The target is dihydroneopterin aldolase from an Elusimicrobiota bacterium: MDAINVIGIELWLKLGCTPAERAFPQRVELDVRLEGDWAAAGRWDDLARSVDYAAVTAGLRRLLEKKPRRLLETVAEDAARWVLKRTPARAVGIKARKRALPGIRFAEVEIYRAAAR

The starting design is a 76-residue minibinder: DEEEERIIEELFEQARRFAEQFEESGIDVFSPPIQEMLERDLFKGLAEEGLLTPEVRERARRFLRELMEERREARR

Here is the predicted structure of the unmutated complex.
């Protein structure tokens, strides 16, 4: 299925399992894969049939920077749910990654969710 | 006690990690607004743990001063 990819959305999230970890924002990068029937938007040069990725980015920033979360998995789930509710995407892929331990560049969660009927 | 000390040191480490990530992202951590934010968030974290005594406040300010000096030297 055709996809629109928004790659490298930089967020600053209060995230972690302990209060100290959540005291300061951490840099999280998000990749959003929006699967859908984008052929009509491309054929007719029609933004209304596509996705405004500036609006998606702004909406995810408001949603995710609003409150602390413990798990990166929860960040990904909340992002996926928001995208499916606010866009015509038939399915969404989320990759969320943050700085990991020394010797590991990132820890990354990857999920895939399809829209309900 | 040892539990309290561990919490203080963890908060200091998290402040260090935050400053590093901001700097890696191209944000000027030496600007007054960023330094004020860093101090405010550190004090808030300590206060939420019940650890923000006058002694710990002074210790946290010293830590932040030393952190900024380390980051300036690293930029050279």
């Amino acid at each position: 299925m055709d996809a629109i990819n928004v790659i490298g959305i930089e967020l600053w999230l209060k995230l972690g399992c302990t209060p100290a970890e959540r005291a300061f924002p951490q840099r999280v990068e998000l990749d959003v894969r929006l699967e859908g029937d984008w052929a009509a938007a491309g054929r007719w040069d029609d933004l209304a049939r596509s996705v405004d990725y500036a609006a998606v980015t702004a909406g995810l920033r408001r949603l995710l920077e609003k409150k602390p979360r413990r798990l990166l998995e929860t960040v990904a789930e909340d992002a996926a749910r928001w995208v499916l509710k606010r866009t015509p995407a038939r399915a969404v892929g989320i990759k969320a990654r943050k700085r990991a331990l020394p010797g590991i560049r990132f820890a990354e969660v990857e999920i895939y969710r399809a829209a309900a009927r | 006690d040892e539990e309290e000390e561990r919490i203080i040191e963890e908060l200091f480490e998290q402040a260090r990690r935050f400053a590093e990530q901001f700097e890696e992202s191209g944000i000027d951590v030496f600007s007054p607004p960023i330094q004020e934010m860093l101090e405010r968030d550190l004090f808030k974290g300590l206060a939420e743990e019940g650890l923000l005594t006058p002694e710990v406040r002074e210790r946290a300010r010293r830590f932040l001063r030393e952190l900024m000096e380390e980051r300036r030297e690293a930029r050279r």

The site centres on target residues Thr18 to Pro25, a short helix with flanking loops, together with the strand residues Glu10, Trp12, Gln26, Arg27 and Arg99. The binder's first helix runs along this surface, while its second meets the target's Phe24. All structures and outcomes described here come from computational prediction and assessment of the interface, not from experiment.

## Variant 1: E24Y

Glu24, on the binder's first helix, only grazes the target's Arg99. With E24Y, the design ranks worse than the start. The variant cannot be placed reliably on the target, so its contacts offer no explanation.

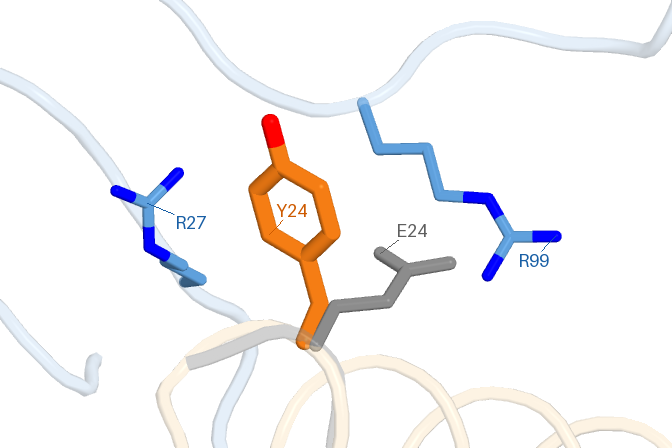
E24Y near the target's Arg27 and Arg99, with the old side chain in gray, the new in orange and target residues in blue. Throughout, dashed lines are the polar contacts of just the one model drawn; the text goes by what most predictions agree on, which may be fewer bonds.

## Variant 2: L11M and E24V

Both swaps lie in the first helix, where Leu11 rests against the target's Ala20 and Glu24 brushes its Arg99. Predicted binding is weaker. Met11 keeps the Ala20 contact, and Val24 makes no lasting one. The binder's Glu20 and Gln21 both lose hold of Arg99, which may contribute, though neither swap can be singled out.

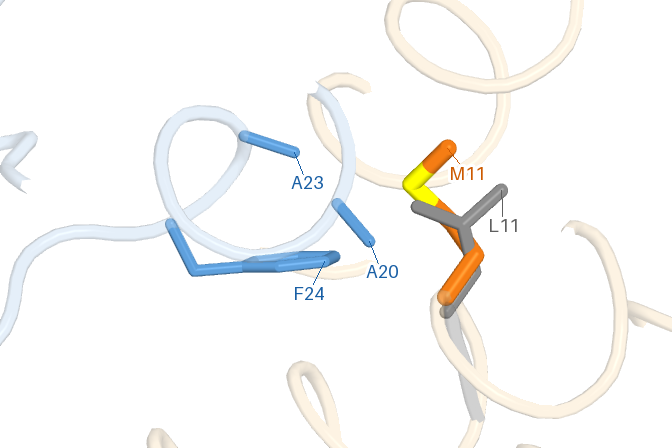
L11M beside the target's Ala20, Ala23 and Phe24.

## Variant 3: F22T

Phe22, in the first helix, lies against the target's Trp12. F22T ranks far better and becomes the running best. The smaller threonine hardly reaches Trp12, and a like-charge approach between the binder's Lys44 and the target's Lys14 disappears. A bulky aromatic ring here may have kept the helix from seating well.

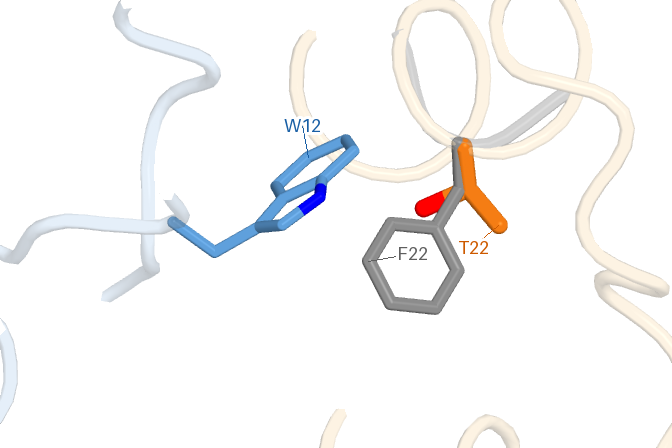
F22T beside the target's Trp12.

## Variant 4: L11I and D41S

The binder's Leu11 contacts the target's Ala20. Asp41, on the second helix, touches the target's Phe24 and forms a salt bridge with its Lys14. The pair of swaps is predicted to be neutral and is not kept. Ile11 and Ser41 retain the Ala20 and Phe24 contacts. The salt bridge is gone, suggesting that it is dispensable.

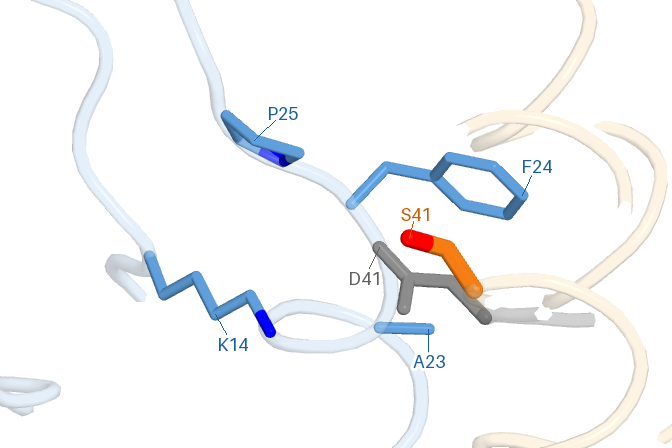
D41S among the target's Lys14, Ala23, Phe24 and Pro25.

## Variant 5: T22L

The binder's Thr22 sits at the edge of the target's Trp12. T22L ranks about the same, so threonine stays. Leucine makes fuller contact with the indole ring, but the binder's Asp41 loses its salt bridge and Lys44 again nears the target's Lys14. These changes may offset one another.

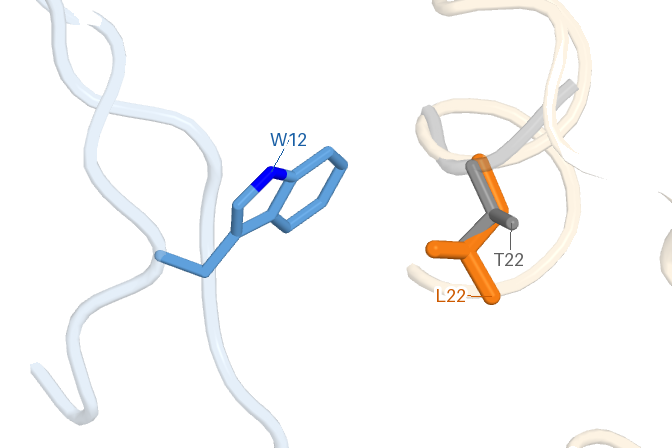
T22L next to the target's Trp12.

## Variant 6: D41L and L42M

Asp41 and Leu42, neighbours on the second helix, both touch the target's Phe24, and Asp41 also pairs with its Lys14. Predicted binding is stronger, and both swaps enter the running best. Leu41 and Met42 each lie against Phe24, while the binder's Gln21 gains contact with the target's Arg27. A more hydrophobic surround for Phe24 plausibly outweighs the lost salt bridge, although the credit cannot be divided between the swaps.

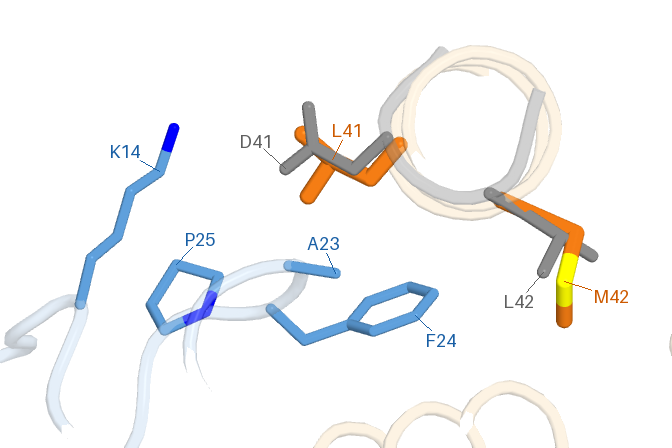
D41L and L42M with the target's Lys14, Ala23, Phe24 and Pro25.

## Variant 7: T22I

T22I puts a larger branched side chain where the binder's Thr22 skims the target's Trp12. The ranking is essentially unchanged, and the swap is dropped. Isoleucine reaches Trp12, but the binder's Arg17 loses hydrogen bonds to the target's Gln26 and Arg99 backbone. Extra packing here again seems to bring no net gain.

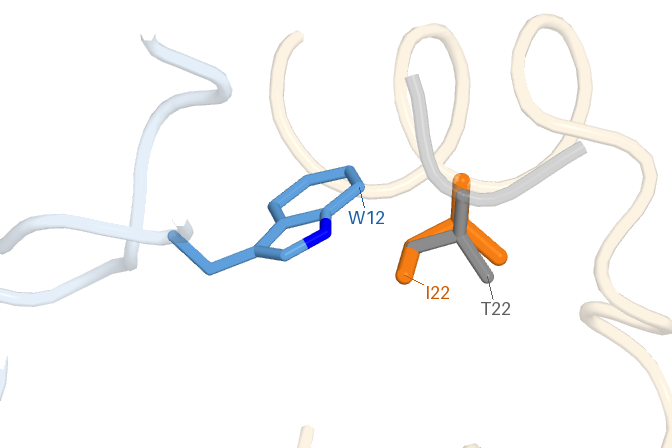
T22I alongside the target's Trp12.

## Variant 8: L11M and L41I

The binder's Leu11 and Leu41 touch the target's Ala20 and Phe24, respectively. Together, the swaps are predicted to be strongly deleterious. Both contacts persist, with Met11 also reaching Phe24 and Ile41 reaching the target's Ala23, so the contacts do not account for the decline. Methionine's flexibility or isoleucine's branching near the backbone could be responsible.

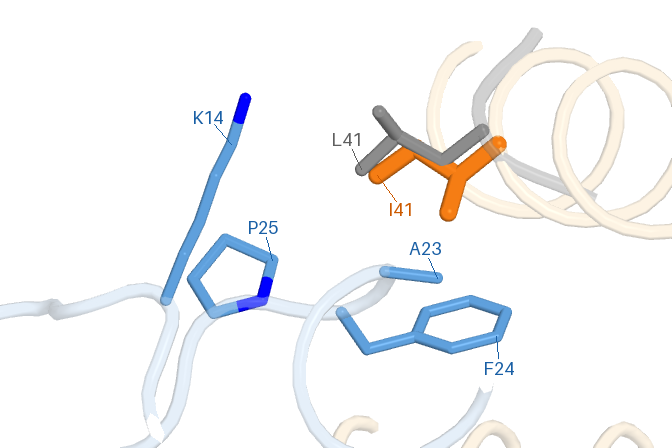
L41I near the target's Lys14, Ala23, Phe24 and Pro25.

## Variant 9: F18A and L41D

Phe18, in the first helix, spans the target's Trp12, Phe24 and Pro25, while Leu41 meets Phe24 from the second. This variant ranks far worse and has no dependable binding orientation. Earlier designs docked with Asp41, so removing the central aromatic ring is the likelier cause, though it is not tested alone.

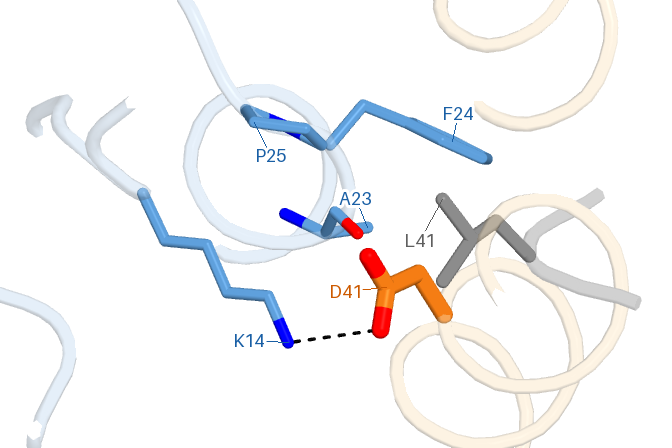
L41D with the target's Lys14, Ala23, Phe24 and Pro25.

## Variant 10: Q14L and T22F

In the first helix, Gln14 contacts the target's Glu21 and Phe24, and Thr22 lightly meets its Trp12. Predicted binding is much weaker. Leu14 trades Phe24 for the target's Ala20, Phe22 returns to Trp12, and the binder's Arg17 loses its bond to the target's Gln26. Phenylalanine at 22 was already disfavoured, so Leu14 need not be the cause.

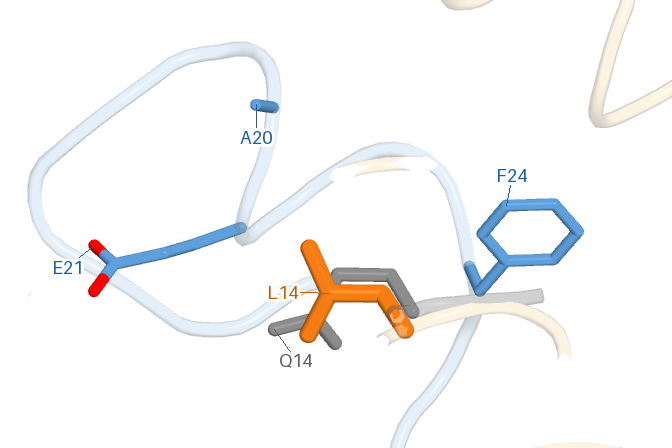
Q14L beside the target's Ala20, Glu21 and Phe24.

## Variant 11: E4A, Q14H and E24Y

The binder's Glu4 has no stable target contact, and Gln14 touches the target's Glu21 and Phe24. In the running best, Glu24 forms a salt bridge with the target's Arg27. The combination ranks far worse. Ala4 stays clear of the target, His14 keeps glutamine's partners, and Tyr24 lies against Arg27. Loss of the salt bridge, and of the binder's Arg17 bonds to the target's Gln26 and Arg99, may matter, but the cause is unresolved.

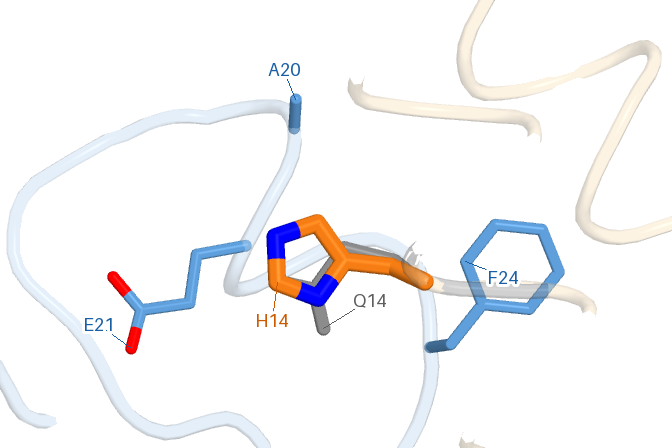
Q14H with the target's Ala20, Glu21 and Phe24.

## Variant 12: T22L

T22L is now tried alongside Leu41 and Met42, with the binder's Thr22 still only grazing the target's Trp12. It is predicted to be neutral and is not retained. Leucine gains contact with Trp12 while the binder's Leu38 loses the target's Phe24. Position 22 appears to tolerate aliphatic side chains without benefiting from them.

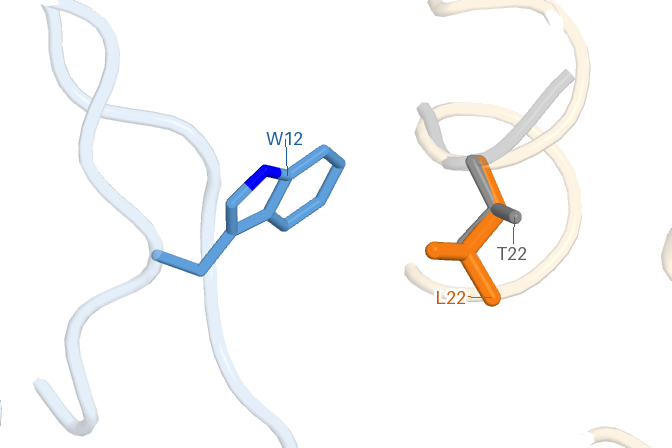
T22L and the target's Trp12.

## Variant 13: Q14H, T22L and E24Y

These swaps replace the binder's Gln14, against the target's Glu21 and Phe24; Thr22, near its Trp12; and Glu24, paired with its Arg27. Predicted binding is about the same, and the running best stands. His14 touches only Glu21, Leu22 meets Trp12, and Tyr24 rests on Arg27. The binder's Arg17 loses its bond to the target's Gln26 but also escapes the like charge of its Lys98, so gains and losses may balance.

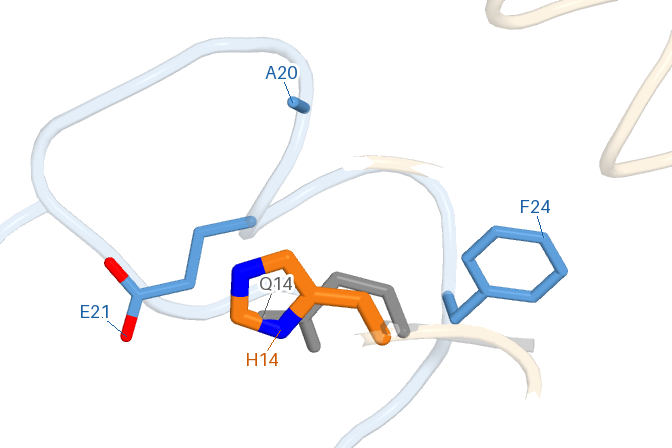
Q14H near the target's Ala20, Glu21 and Phe24.

## Variant 14: E13V, Q14H and E24Y

Glu13, in the first helix, makes no persistent target contact. Gln14 again starts against the target's Glu21 and Phe24, and Glu24 against its Arg27. The variant ranks better, and all three swaps are carried forward.

His14 touches the target's Ala20, Glu21 and Phe24, and Tyr24 lies along Arg27. The binder's Arg17 now hydrogen bonds to the backbone of the target's Phe24 and Pro25, and its like-charge approach to Lys98 is gone. Val13 remains off the interface, but removing a glutamate one helical turn from Arg17 may free the arginine to turn toward the loop. His14 and Tyr24 have now appeared together in worse, unchanged and better designs, so their value seems to depend on the accompanying swaps.

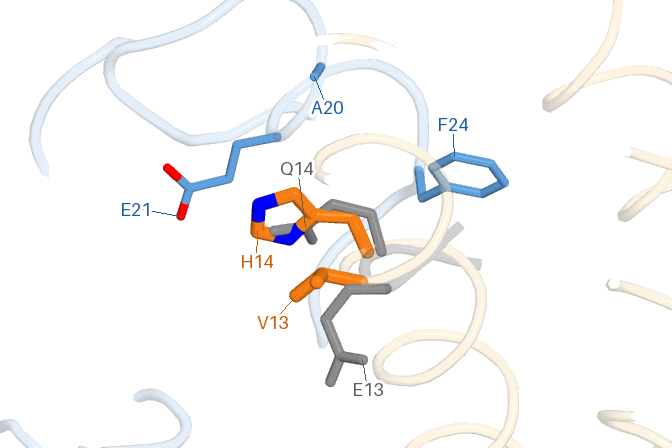
Q14H and E13V with the target's Ala20, Glu21 and Phe24.

## Variant 15: F18K and L38N

The binder's Phe18 contacts the target's Trp12, Phe24 and Pro25, and Leu38, on the second helix, adjoins Phe24. The swaps are predicted to be highly deleterious. No reliable docked arrangement emerges, probably because a charged and a polar side chain make poor partners for this nonpolar patch.

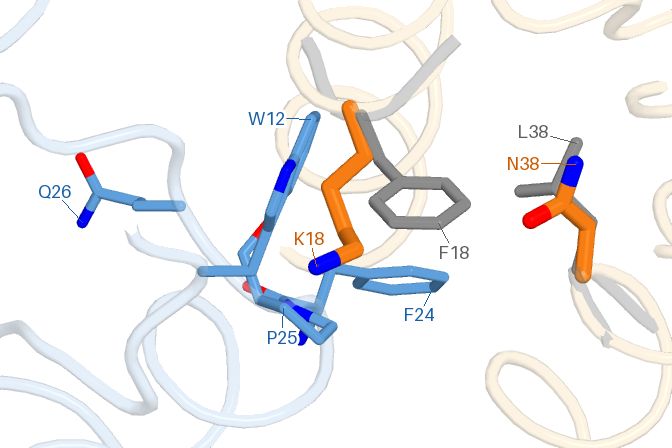
F18K and L38N, laid onto the earlier design's pose, with the target's Trp12, Phe24, Pro25 and Gln26.

## Variant 16: L11I and R17L

The binder's Leu11 now touches the target's Ala20 and Phe24. Arg17 bonds to the backbone of Phe24 and Pro25 and lies against Phe24 and Gln26. The design ranks far worse. Ile11 keeps both contacts, but Leu17 only brushes the target's Arg99 and Leu101, and the binder's Gln21 loses its bond to the target's Arg27 backbone. Since L11I was tolerated in variant 4, the lost arginine hydrogen bonds are the more probable cause.

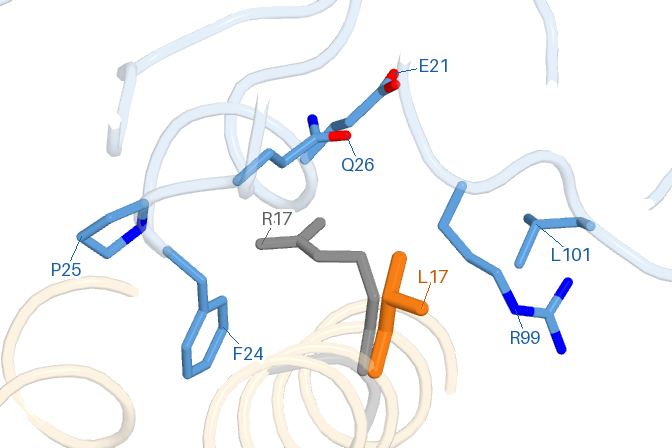
R17L among the target's Glu21, Phe24, Pro25, Gln26, Arg99 and Leu101.

## Variant 17: R17H, L41W and E49Y

The binder's Arg17 holds the target's Phe24–Pro25 backbone, while on the second helix Leu41 touches Phe24 and Glu49 grazes the target's Pro19. Predicted binding is weaker. Trp41 spreads across the target's Lys14, Phe24 and Pro25, and Tyr49 meets Pro19 and bonds to the Ala20 backbone. However, His17 makes no lasting contact, and the binder's Phe18 loses Phe24. The added outer contacts apparently cannot replace these central ones.

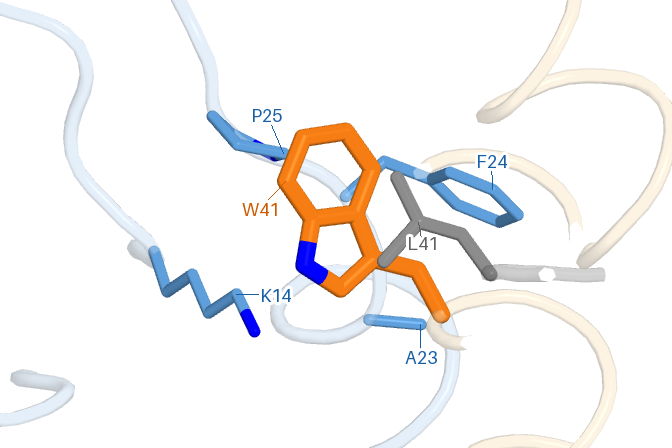
L41W beside the target's Lys14, Ala23, Phe24 and Pro25.

## Variant 18: H14F and R17M

The binder's His14 covers the target's Ala20, Glu21 and Phe24, and Arg17 bonds to the adjacent loop backbone. This variant ranks much worse. Phe14 retains only Glu21, and Met17 scarcely reaches the target's Arg99. Neither side chain can donate a hydrogen bond, which probably suits this partly polar surface poorly.

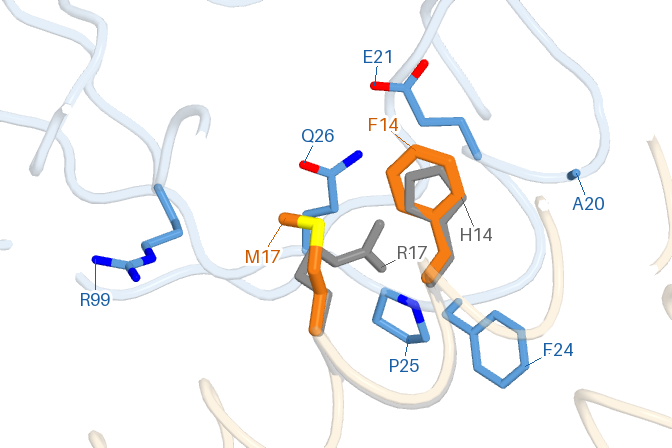
R17M and H14F with the target's Ala20, Glu21, Phe24, Pro25, Gln26 and Arg99.

## What the predictions favor

The overall best is variant 14, carrying E13V, Q14H, F22T, E24Y, D41L and L42M. It ranks far better than the start and has a confidently predicted interface: DEEEERIIEELFVHARRFAEQTEYSGIDVFSPPIQEMLERLMFKGLAEEGLLTPEVRERARRFLRELMEERREARR

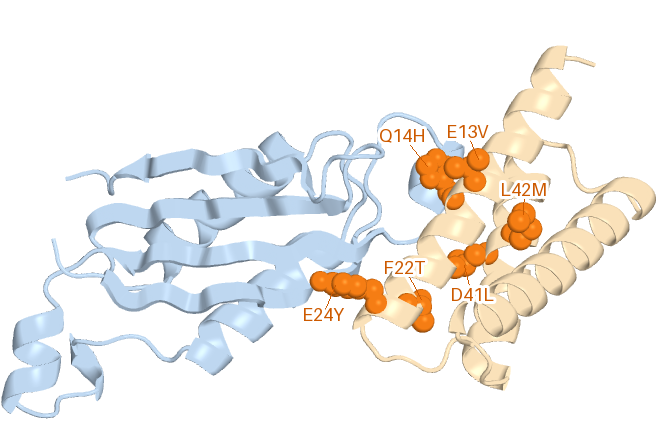
The final complex, with the target in pale blue, the binder in pale orange and side chains that differ from the start as orange spheres.

The predictions favor a largely hydrophobic pocket around the target's Phe24, built from the binder's Leu11, Ala15, Phe18, Leu38, Leu41 and Met42. An aromatic ring at 18, also reaching the target's Trp12 and Pro25, appears central.

Around that pocket, they favor side chains that can hydrogen bond. The binder's Arg17 holds the target's loop backbone, and its Glu10 bonds to Thr18. Gln21 bonds to the target's Arg27 backbone, and Ser25 to the target's Glu10 and Arg27, although Glu10, Gln21 and Ser25 are never varied. Position 14 accepts glutamine or histidine, and His14 and Tyr24 do best in company with Val13. At 22, threonine suffices, and leucine or isoleucine ranks similarly.

The clearest thing to avoid is phenylalanine at 22. Every variant that replaces Phe18 or Arg17, or puts methionine at 11 or a nonpolar residue at 14, also ranks worse, though always alongside other swaps. Additional contacts alone do not reliably strengthen predicted binding to this target.